# Reshaping a nanobody interface with an FDX-ACB domain

The target was the FDX-ACB domain of the phenylalanine--tRNA ligase beta subunit from Mycoplasmoides gallisepticum.

Target sequence: DHYQEVTRDITFQLKNEVDFNSFINVINSFNKLSKWEIISIFDATNQIDTNKTYQPTKYTVRCYLKQGDKTYTTKEINQIFDELIDLMKTKQILI

Starting nanobody, numbered sequentially along the chain: QVQLVESGGGLVQTGGSLRLSCAASGRTSSIVVMGWFRQAPGKEREFVSSIFWKFDKTFYANSVKGRFTISRDNAKNTVYLQMNSLKAEDTAVYYCAALGRIVPTGGPGDYYTYWGQGTQVTVSS

All structures and effects of sequence changes were predicted by computation rather than measured.

## CDR3 and its CDR2 neighbor

The first mutant combined F59Y, V103Y, Y111L and Y112P. In the starting nanobody, the initial template, F59 of CDR2 rested on target V18, D19 and F20. In CDR3, V103 paired backbones with target W36, Y111 met target I24 and N28, and Y112 grazed target N21. The modelled interface deteriorated sharply. No reliable pose emerged, and no single replacement could be blamed.

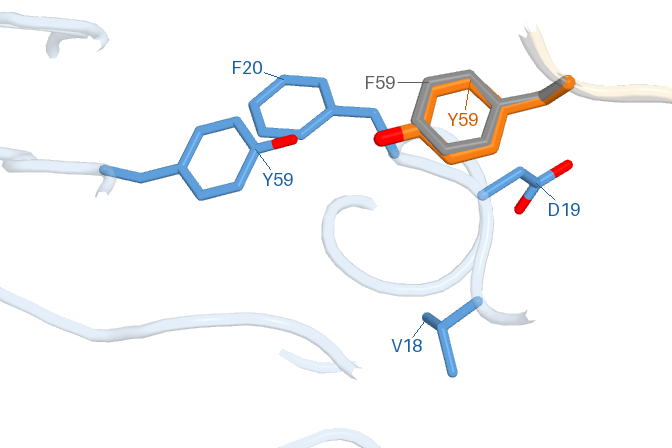
F59Y overlaid on the template's pose near target V18, D19, F20 and Y59, with the old side chain gray, the new orange and the target blue. In every panel, a dashed line is a polar contact in that particular model; the text follows the consensus of the predictions, so the two can differ.

G100I added a branched side chain to a CDR3 glycine that only brushed target I38. It was computed to be unfavorable. The nanobody's placement became uncertain, perhaps because the loop needed glycine's small size or flexibility.

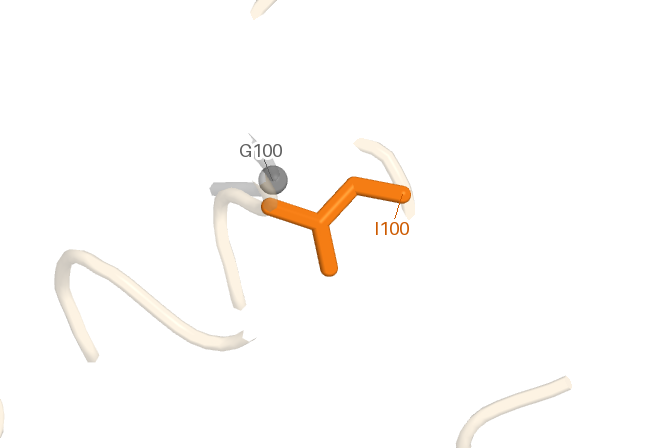
G100I overlaid on the template's pose.

Y112K put a positive charge where the tyrosine lightly touched target N21. This was predicted to weaken binding greatly and left no dependable pose. Such a faint contact hardly explained the loss, so the ring may have supported CDR3 itself.

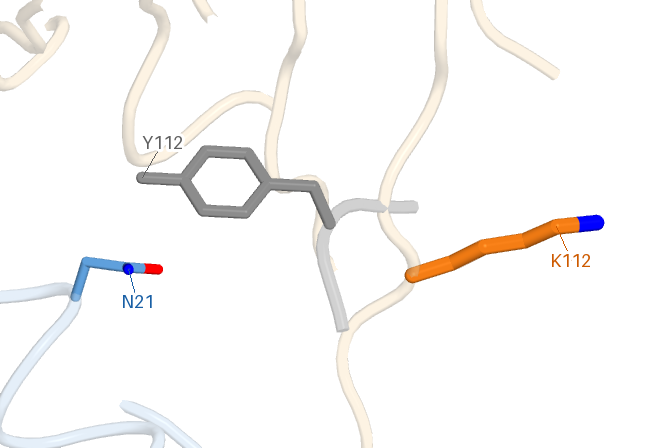
Y112K overlaid on the template's pose beside target N21.

T105V exchanged a hydroxyl for a methyl in CDR3. The threonine had lain against target N28, S34 and K35 and hydrogen-bonded to the backbone of L33 and S34. The modelled interface improved, and this mutant became the template. Valine gave up the side-chain hydrogen bonds, kept the backbone pairing with S34 and added packing against L33, while binder Y112 settled against target N21. The site apparently suited a small nonpolar group.

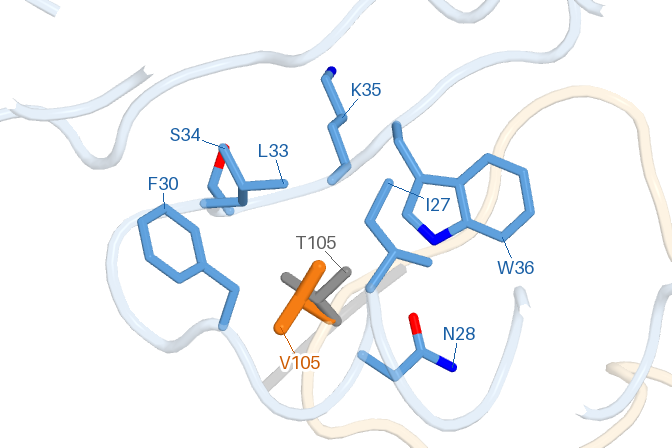
T105V among target N28, L33, S34 and K35.

## Around the target's strands and helix

V32A shortened a CDR1 residue that leaned on target I38. Predicted binding was essentially unchanged, and the template stayed. Alanine only skimmed I38, while binder Y111 gained contact with target N28. Valine's packing seemed dispensable.

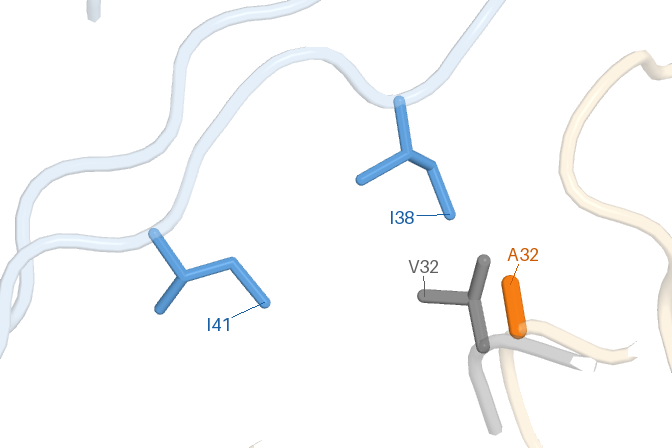
V32A near target I38 and I41.

In CDR2, F55V removed a ring that sat against target I41. The replacement was computed to be neutral and was not kept. Valine still reached I41, which may have sufficed, although binder L99 lost its packing with target F20 and binder Y112 its contacts with target N21.

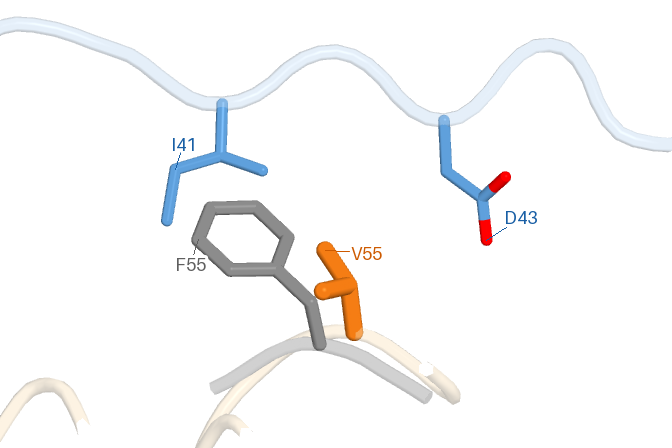
F55V beside target I41 and D43.

D110E lengthened an acidic CDR3 residue at the fringe of target helix residues N25 and N28. The modelled interface fared about the same, so the template was retained. Glutamate found no lasting partner, suggesting a peripheral position.

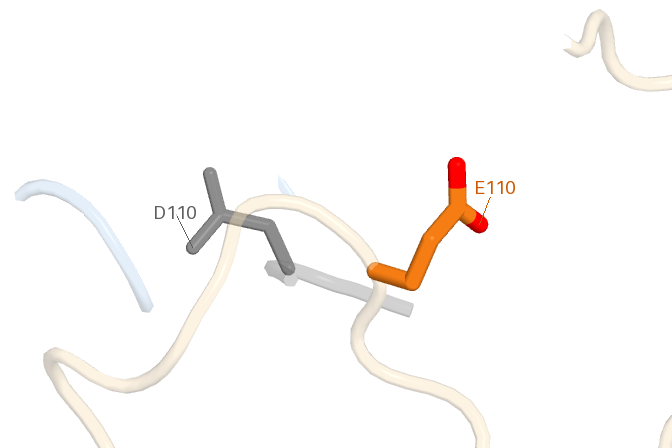
D110E, with the template overlaid on the mutant's pose.

The next mutant carried F55Q, K57E, L99Q and G109I. Binder F55 had touched target I41, K57 had hydrogen-bonded to target T57, L99 had covered target F20 and I24, and G109 had grazed target N28. Together they were computed to be highly unfavorable. No trustworthy pose remained. Making hydrophobic contacts polar was one plausible cause, but so were the charge reversal and the lost glycine.

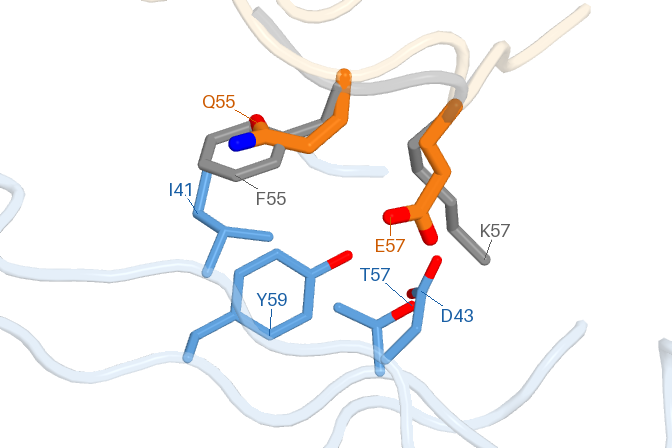
K57E and F55Q overlaid on the template's pose near target I41, D43, T57 and Y59.

## CDR3 along the strand edge

F55V returned alongside I102M, D110T and Y111L. In the template, F55 met target I41 and I102 lay across target K35 and E37, while D110 and Y111 skirted the helix. Predicted binding held level, and none was carried forward. V55 reached target I41 and D43, M102 added target Y64, and L111 rested on target I24. T110 had no stable contact, and binder L99 lost target F20. The added contacts brought no net benefit.

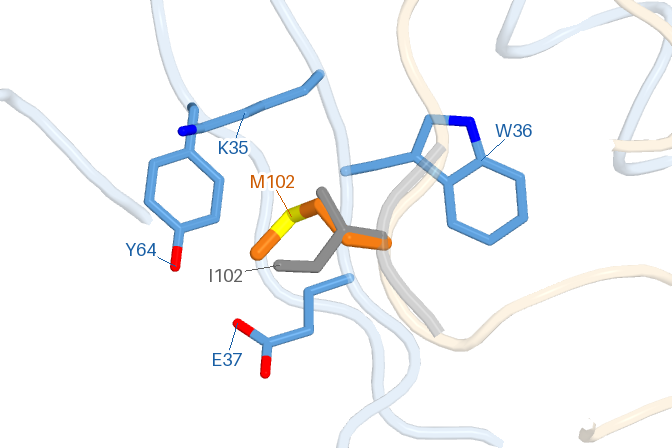
I102M near target K35, W36, E37 and Y64.

I102H placed a polar ring where isoleucine had spanned target K35 and E37. A large deterioration of the modelled interface followed. Histidine kept only K35, and binder Y112 lost its packing with target N21. The rigid ring may have fitted this strand less well than isoleucine or flexible methionine.

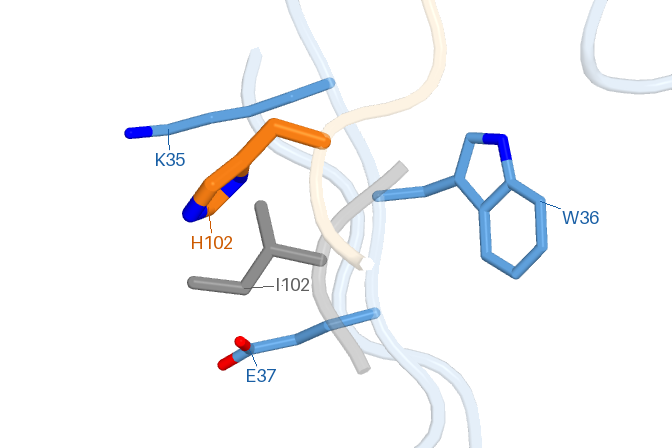
I102H beside target K35, W36 and E37.

V105F enlarged the valine nestled among target N28, L33, S34 and K35. It was predicted to weaken binding severely. Yet phenylalanine kept the backbone bond to S34 and traded K35 for target F30 and N31, and binder Y111 gained target N28. The ring was probably too bulky to sit comfortably, despite its wider reach.

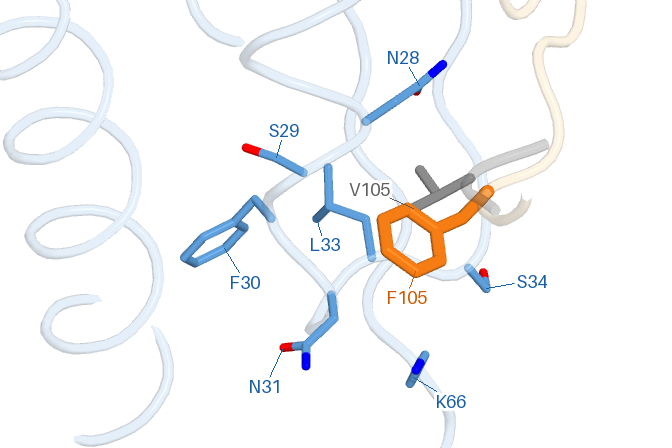
V105F among target N28, F30, N31, L33 and S34.

## The hydrophobic face and its borders

V33F, L99V, G100L and Y111L were tried together. L99 had pressed against target F20 and I24, with lighter touches from V33 to F20, G100 to target I38, and Y111 to target I24 and N25. The combination was computed to be strongly unfavorable. The complex could not be modelled with confidence. Losing G100 was a reasonable suspect given G100I, though its effect was not isolated here.

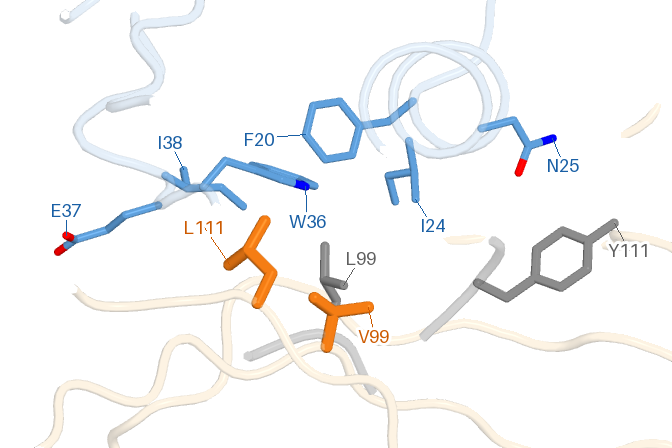
Y111L and L99V overlaid on the template's pose near target F20, I24, N25 and W36.

Another mutant joined F55Y, K57F, R101Y and V105I. F55 had contacted target I41, K57 had hydrogen-bonded to target T57, R101 had formed a salt bridge with target E37, and V105 had occupied the site beside target L33. The modelled interface deteriorated markedly. Y55 bonded to the I41 backbone, F57 lay on target D43 and T57, Y101 kept the backbone pairing with target I38, and I105 added target W36. The new contacts may not have repaid the lost salt bridge and lysine hydrogen bond, or isoleucine may have crowded its site.

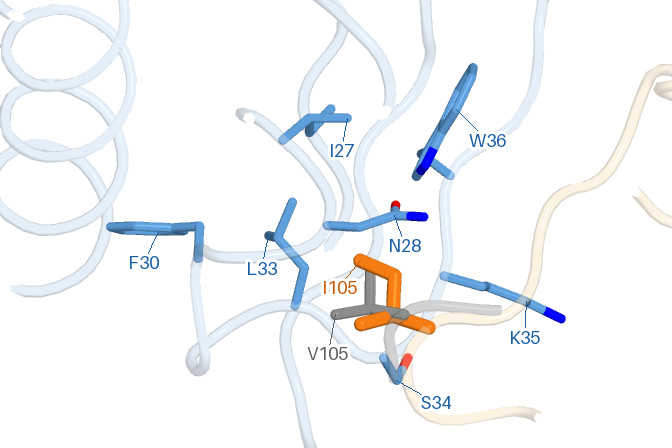
V105I among target N28, L33, S34, K35 and W36.

V32A was then combined with K54S, I102T and P104R. V32 had rested on target I38, K54 had no regular partner, I102 had covered target K35 and E37, and P104 had brushed target N28, S34 and K35. The set was predicted to strengthen binding, and all four entered the template. A32 and R104 made only glancing contacts, S54 made no steady one, and T102 kept just K35. Elsewhere, binder F55 gained target T57, framework K65 formed a salt bridge with target E17, and L99 lost target F20. No replacement could be credited individually. Since threonine also gave up E37, that loss alone seemed unlikely to explain I102H.

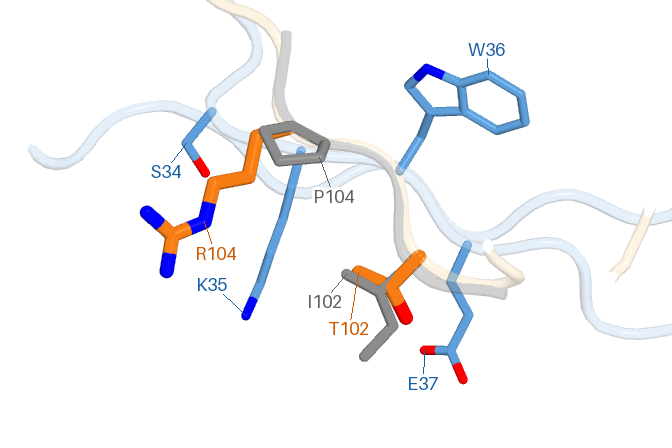
I102T and P104R along target S34, K35, W36 and E37.

K57N, L99I, R104K and Y111F came next. K57 had hydrogen-bonded to target Q55 and T57, and L99 had met target I24. R104 had lightly touched the region around target S34, and Y111 the helix. Although mostly conservative, the replacements were computed to be very unfavorable. Without a credible pose, the cause remained unresolved.

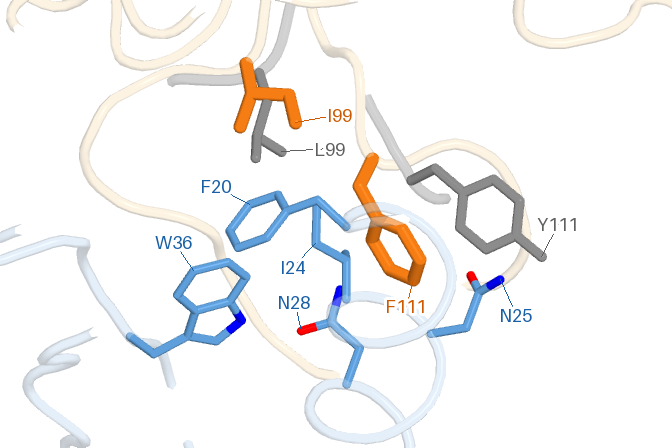
Y111F and L99I overlaid on the template's pose near target F20, I24, N25 and N28.

F55G removed a side chain that by now lay against target I41, F42, D43 and T57. The modelled interface deteriorated. Glycine held no persistent contact. Because valine had been tolerated in an earlier template, the position probably needed some hydrophobic bulk, though not necessarily a ring.

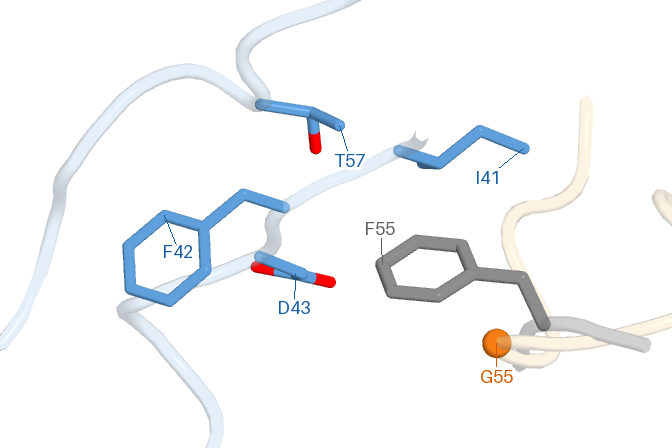
F55G beside target I41, F42, D43 and T57.

V33L extended a CDR1 residue that just reached target F20. It was computed to be favorable and joined the template. Leucine grazed both F20 and target I24. It may have filled space over this hydrophobic patch, although such light contacts did not fully explain the gain.

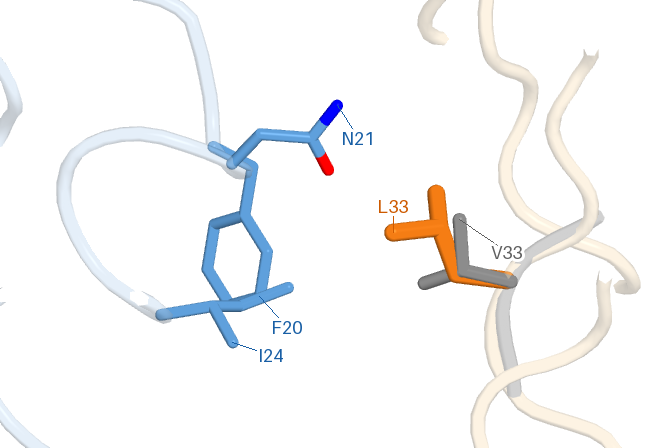
V33L near target F20, N21 and I24.

## The whole interface

The best design carried V32A, V33L, K54S, I102T, P104R and T105V. Its interface was modelled with confidence, and it was predicted to bind far more strongly than the starting nanobody.

Final sequence: QVQLVESGGGLVQTGGSLRLSCAASGRTSSIALMGWFRQAPGKEREFVSSIFWSFDKTFYANSVKGRFTISRDNAKNTVYLQMNSLKAEDTAVYYCAALGRTVRVGGPGDYYTYWGQGTQVTVSS

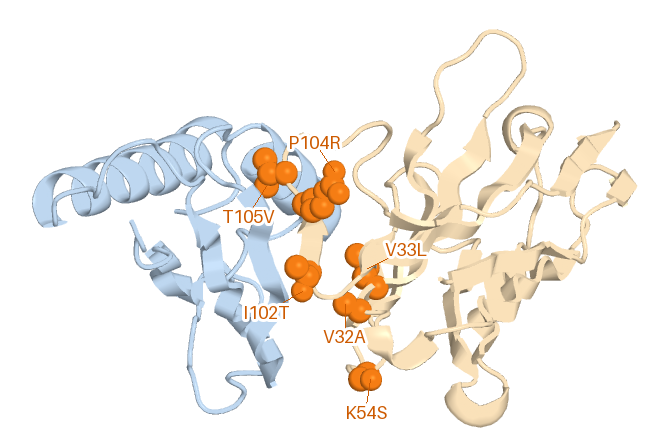
The final complex, with the target pale blue, the binder pale orange and side chains that differ from the start as orange spheres.

The predictions favored a CDR3 whose R101, V103 and V105 paired backbones with target I38, W36 and S34. Position 105 did best with compact, nonpolar valine, while 102 accommodated isoleucine or, in combinations, methionine or threonine.

They also favored hydrophobic cover for target F20, I24 and I41, supplied by binder F52, F55, F59, L99 and Y111, with leucine close by at 33. Polar links ran from binder K57 to target Q55, K65 to target E17, and Y112 to target N21. Binder positions 32 and 110 tolerated the alternatives tried.

The predictions argued against phenylalanine at 105, histidine at 102, lysine at 112, glycine at 55 and bulk at 100. Every mutant that altered K57 or L99 also fared much worse, but always with other replacements present, so the case for preserving those two was less direct.